Antibody substitutions against quinol monooxygenase YgiN

A glutamate on a helix of the target, quinol monooxygenase YgiN from Burkholderiaceae, forms hydrogen bonds with both chains of the starting antibody Fv. All structures and outcomes here come from comparing computed models, not from measurement.

Target sequence: MQAKIAVIGTLRISPQQVRKVIPHLRTLIEASRLHEGCIAYDVAEDCFEPGVIRVSEIWNDRECLESHISHPDVQPWHAALRSFDVLESRYVVLEVSGANVI

Starting design: VH: DVQLQESGPGLVKPSQSLSLTCTVTGYSITSGYHWNWIRQFPGNELEWMGYISDGGGTDYNPSLKSRISITRDTSKNQFFLQLNPVTTEDTATYYCARRKRGGSLFDYWGQGTLVTVSA VL: DIKMTQSPSLMSASPGEKVTMTCSASSSIYFVYWYQQKPRSSPKPWIYLTDRLASGVPARFSGSGSGTSYSLTISSMEAEDAATYYCQQLFGGIFTFGAGTKLEIK

That glutamate is E66. Binder residues are marked HC (heavy chain) or LC (light chain), and unmarked residues belong to the target. Numbering is sequential along each chain.

Round 1. LC I94, in CDR-L3, only grazes the target's R82. Before LC I94->V goes on the order sheet, is it predicted to hurt binding?

Result: No, it is essentially neutral, and the starting design stays. The shorter valine has no stable target contact, which suggests the original touch contributes little.

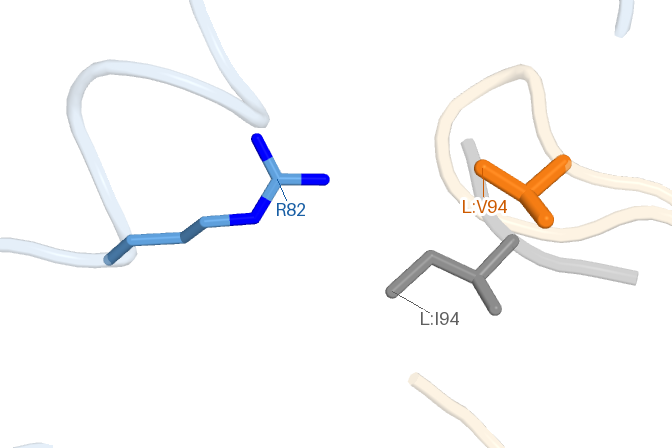
LC I94->V is shown near R82, with the old side chain gray, the new one orange and the target blue. The close-ups each come from a single predicted structure, whose polar contacts are dashed; the discussion ignores those that don't recur across predictions.

Round 2. LC S28, in CDR-L1, lies against strand residues R90 and Y91 and hydrogen bonds to the Y91 backbone. LC G92, in CDR-L3, makes a backbone hydrogen bond to R82. Is LC S28->Y + LC G92->L an upgrade?

Result: Yes, a predicted upgrade, and it becomes the best design so far. LC Y28 rests on R90, Y91 and V92, and LC L92 on H78 and L81. Elsewhere, HC D59 meets Q75, and the backbones of HC G103 and LC G93 bond to S70 and H78, respectively. Added nonpolar packing may outweigh the two lost hydrogen bonds, but neither substitution can be credited alone.

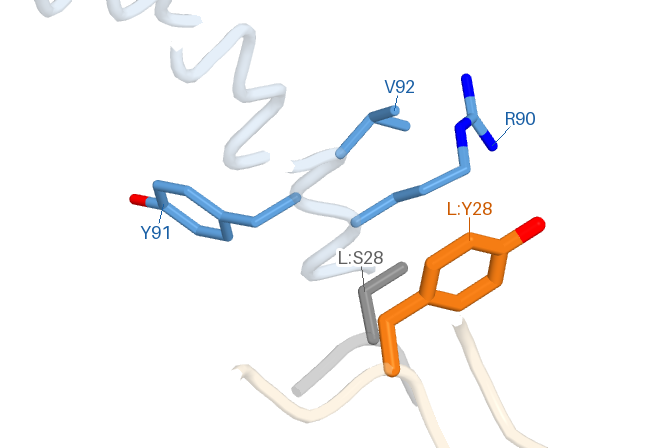
LC S28->Y is shown with target R90, Y91 and V92.

Round 3. HC S104, in CDR-H3, hydrogen bonds through its backbone to E66. LC L49, in CDR-L2, does likewise to R62 and leans on E63 and E66. Should HC S104->R + LC L49->V be a priority when choosing binders to make?

Result: No, predicted binding falls sharply, and the pair is dropped. The variant cannot be placed reliably on the target. A long, charged arginine may crowd the helix, or valine may fit it less well than leucine, but the two effects cannot be separated.

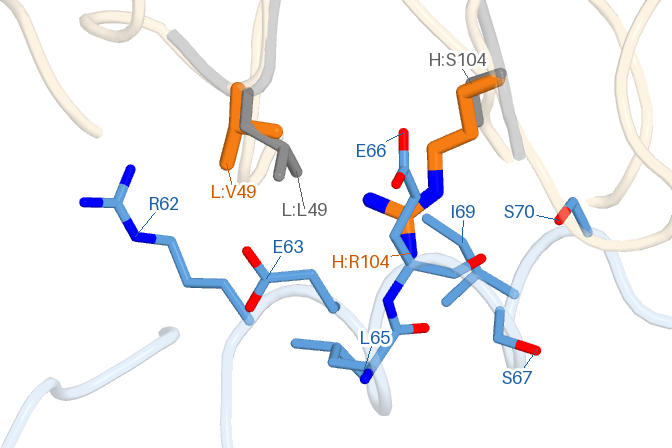
HC S104->R + LC L49->V is laid onto the earlier pose beside target R62, E63, E66 and their neighbours.

Round 4. LC F31, in CDR-L1, sits against helix residues R62, L65 and E66. Would LC F31->L make the binder better?

Result: Probably not; it looks far worse in the model, and phenylalanine stays. No dependable binding arrangement emerges. Leucine is also hydrophobic, so the ring's size or flat shape probably matters.

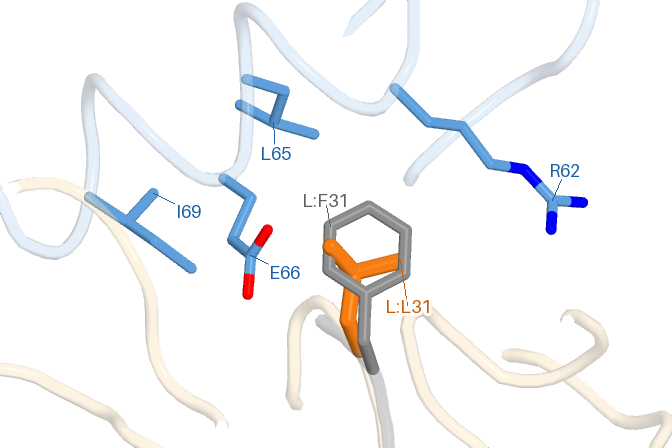
LC F31->L is shown with target R62, L65, E66 and I69.

Round 5. The ring of LC F31 touches both positive R62 and negative E66, as well as L65. Does the LC F31->E variant retain less predicted affinity than the best design so far?

Result: Yes, much less, and it is set aside. Its position on the target is uncertain. Glutamate could in principle pair with R62, but it gives up the ring's packing surface and may be repelled by E66.

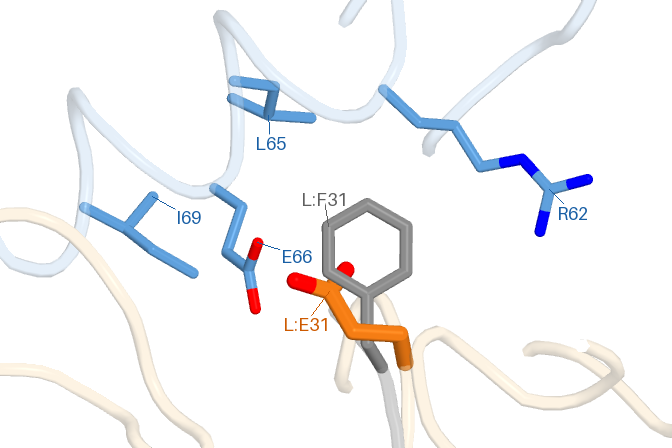
LC F31->E is laid onto the earlier pose beside target R62, L65, E66 and I69.

Round 6. LC Y28 spans R90, Y91 and V92 on the target's strand. What does LC Y28->L do to affinity?

Result: It raises predicted affinity and is carried forward. Leucine contacts only R90 in this model, and HC G102 loses its backbone hydrogen bond with S67. The contacts do not explain the gain, though a ring is evidently unnecessary here.

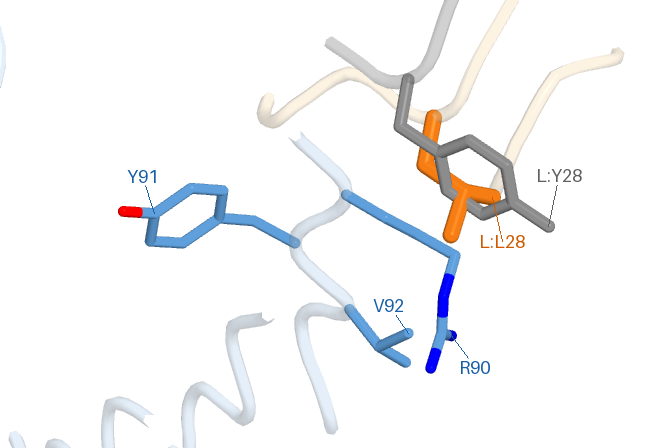
LC Y28->L is shown with target R90, Y91 and V92.

Round 7. HC S104 reaches E66 through a backbone hydrogen bond. Before HC S104->I is ordered, should it be expected to hurt binding?

Result: No, it helps predicted binding and joins the best design so far. Isoleucine presses against E66 and I69 in place of that bond, while I69 gains contact with LC F31 and loses it with LC L90. A branched nonpolar side chain plausibly suits I69 and the hydrocarbon stretch of E66.

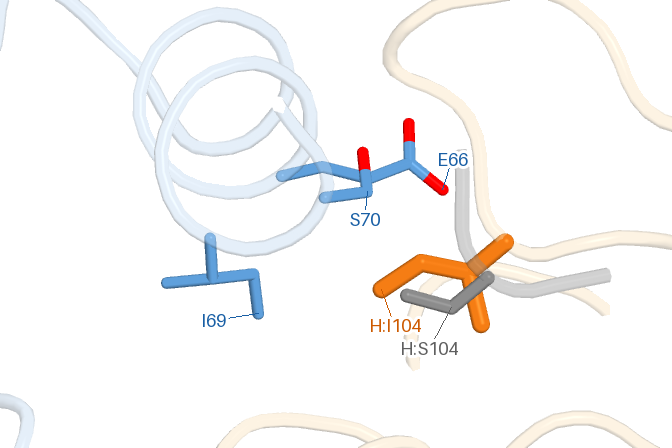
HC S104->I is shown with target E66, I69 and S70.

Round 8. LC F31 now touches I69 along with R62, L65 and E66. Is LC F31->S an upgrade?

Result: No, it is a large predicted downgrade and is discarded. The model finds no convincing placement. With small polar, acidic and aliphatic replacements all faring badly, the likeliest common cause is loss of the aromatic ring.

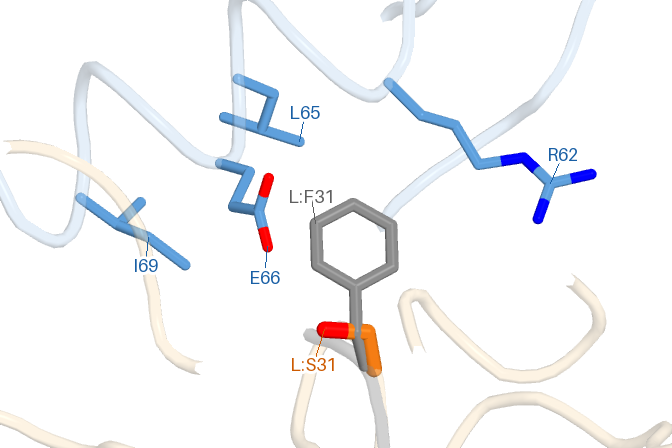
LC F31->S is laid onto the earlier pose beside target R62, L65, E66 and I69.

Round 9. HC D59, in CDR-H2, rests against Q75. Does HC D59->T deserve priority?

Result: No, predicted binding falls, so aspartate stays. Threonine hardly reaches Q75, and LC L28 loses its contact with R90. That second change, on the other chain, suggests a small shift in how the whole antibody sits.

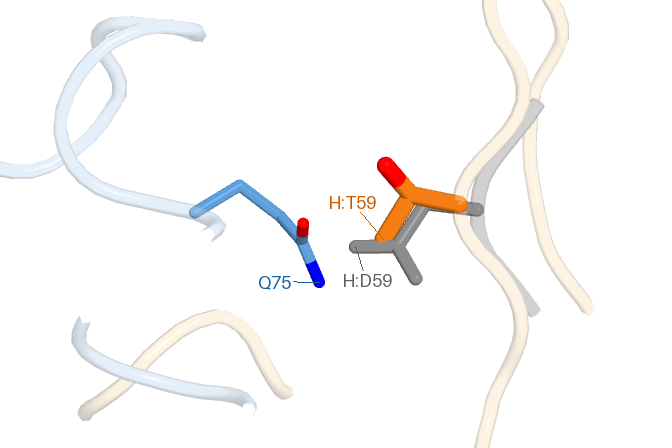
HC D59->T is shown with target Q75.

Round 10. HC G102, in CDR-H3, makes a backbone hydrogen bond to S70, while LC F95, in CDR-L3, has no consistent target contact. Would HC G102->Y + LC F95->A improve the binder?

Result: Probably not; the prediction is far worse, and neither is kept. HC Y102 contacts S67, H71 and P72 but lacks the S70 bond, LC A95 still does not engage the target, and LC F31 loses I69. Tyrosine may distort the glycine-rich loop, or alanine may remove support inside the antibody. Either or both could be responsible.

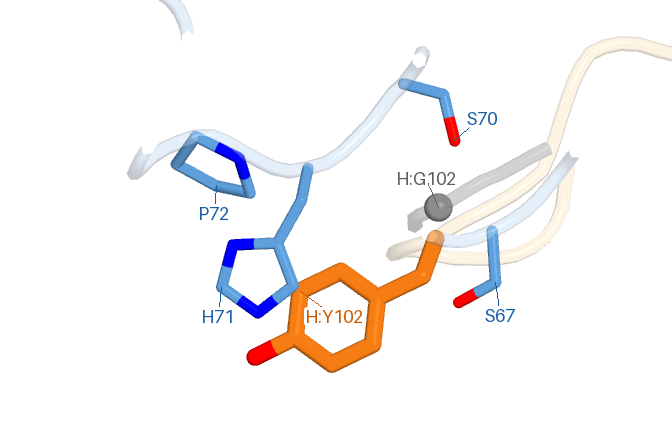
HC G102->Y is shown with target S67, S70, H71 and P72.

Round 11. HC R101, in CDR-H3, lies on P72, and LC Y30, in CDR-L1, covers L65, I69 and V93. Does HC R101->H + LC Y30->F retain less predicted affinity than the best design so far?

Result: Yes, it retains less and is not adopted. HC H101 makes no lasting contact, while LC F30 keeps I69 and V93 but trades L65 for Y91. The cost may come from histidine's shorter reach, the altered ring packing, or both.

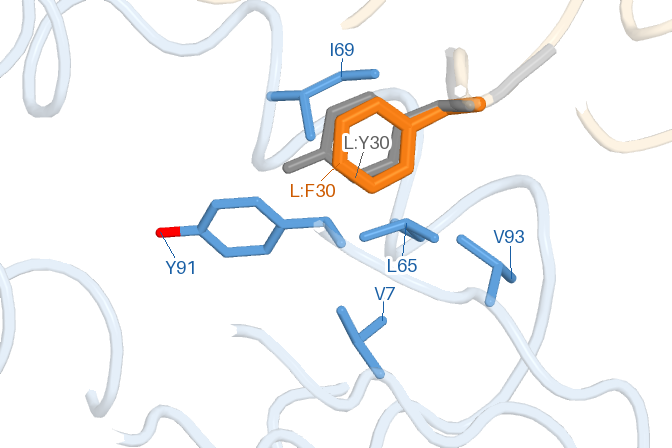
LC Y30->F is shown with target V7, L65, I69, Y91 and V93.

Round 12. HC G55, in CDR-H2, has no stable contact with the target. What does HC G55->D do to affinity?

Result: It leaves predicted affinity about the same, and glycine stays. Aspartate finds no partner either, so its charge is probably too distant to matter.

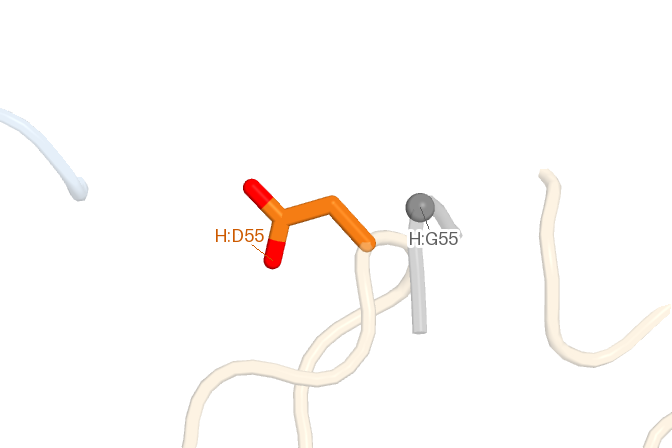
HC G55->D is shown with no target residue close enough to draw.

Round 13. HC G32, in CDR-H1, makes no regular target contact. Before HC G32->D is ordered, is it predicted to harm binding?

Result: No, it is essentially neutral, and the best design so far stands. The aspartate also stays clear of the target, which likely explains the tolerance.

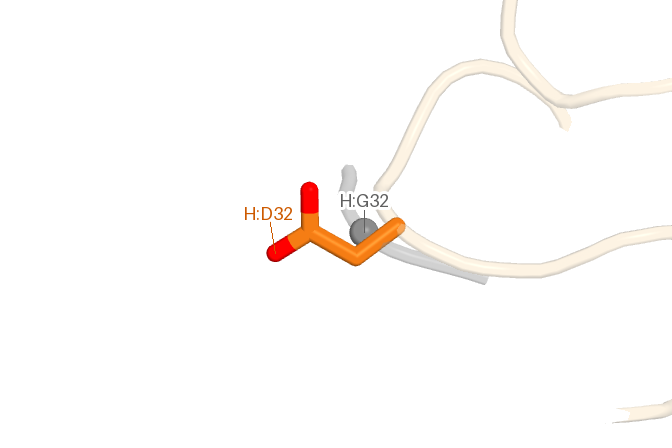
HC G32->D is shown with no target residue within drawing range.

Round 14. In the best design so far, LC L28 lies against R90 and Y91, and LC I94 brushes R82. Is LC L28->M + LC I94->V an upgrade?

Result: No, more of a predicted sidegrade, and it is not kept. Methionine contacts V92 instead, valine still brushes R82, and HC R101 loses P72. The strand seems to accept more than one nonpolar arrangement.

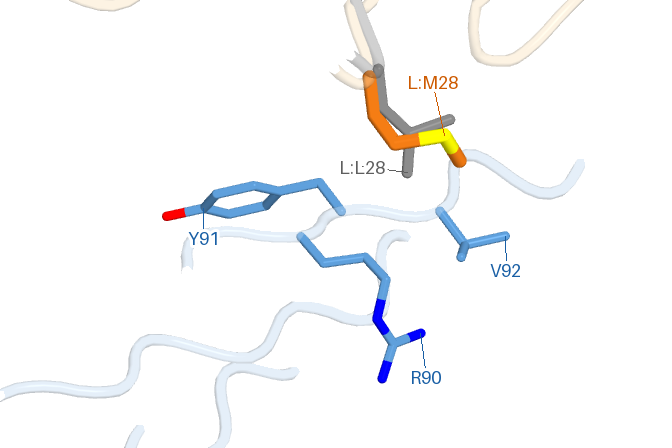
LC L28->M is shown with target R90, Y91 and V92.

Round 15. HC G103, in CDR-H3, hydrogen bonds through its backbone to S70. Should HC G103->P be prioritized?

Result: There is no particular reason to, as predicted binding is about unchanged, and glycine stays. Proline only skims E66, the S70 bonds from HC positions 102 and 103 disappear, and LC F31 loses I69. However, HC R101 gains a backbone bond to S70, and HC I104 gains one to E66 while also touching S70. These new contacts may offset the losses.

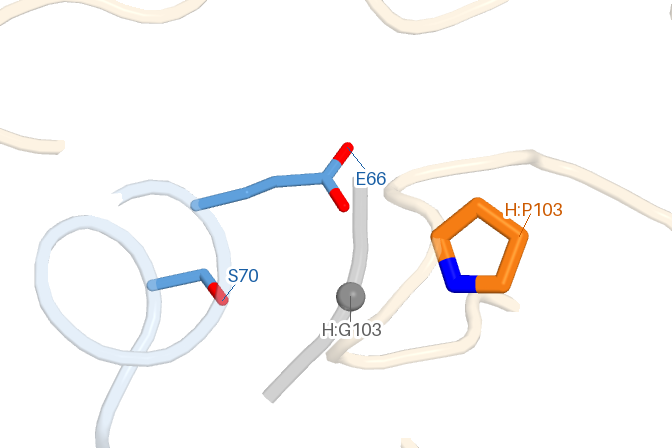
HC G103->P is shown with target E66 and S70.

The best design overall comes from round 7. It carries HC S104->I + LC S28->L + LC G92->L, is predicted to bind far better than the start, and has a confidently modelled interface.

Final design: VH: DVQLQESGPGLVKPSQSLSLTCTVTGYSITSGYHWNWIRQFPGNELEWMGYISDGGGTDYNPSLKSRISITRDTSKNQFFLQLNPVTTEDTATYYCARRKRGGILFDYWGQGTLVTVSA VL: DIKMTQSPSLMSASPGEKVTMTCSASSLIYFVYWYQQKPRSSPKPWIYLTDRLASGVPARFSGSGSGTSYSLTISSMEAEDAATYYCQQLFLGIFTFGAGTKLEIK

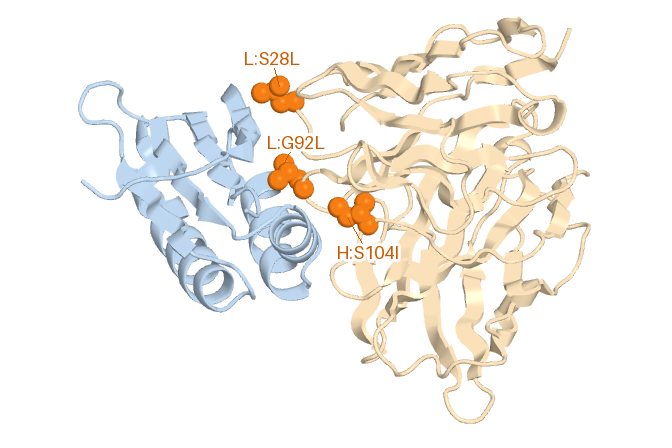
The final complex is shown with the target pale blue, the binder pale orange and the side chains that differ from the start as orange spheres.

The predictions favor nonpolar cover over the target helix around L65, E66 and I69: phenylalanine at LC 31 and isoleucine at HC 104, with tyrosine retained at LC 30. On either side, they favor leucine at LC 28 against R90 and Y91, and leucine at LC 92 against H78 and L81, although the latter is tested only in a pair.

The favored design also keeps its polar contacts. HC D59 meets Q75, HC R101 reaches P72, and the CDR-H3 backbone bonds to S70. LC Y33 hydrogen bonds to E66, while LC D51 and LC R52 form salt bridges with R62 and E63, though no round tests these three binder positions.

Above all, the predictions argue against removing the LC F31 ring. They also disfavor threonine at HC 59 and the pairs HC S104->R + LC L49->V, HC G102->Y + LC F95->A, and HC R101->H + LC Y30->F. Adding aspartate away from the interface, at HC 32 or HC 55, offers no expected gain.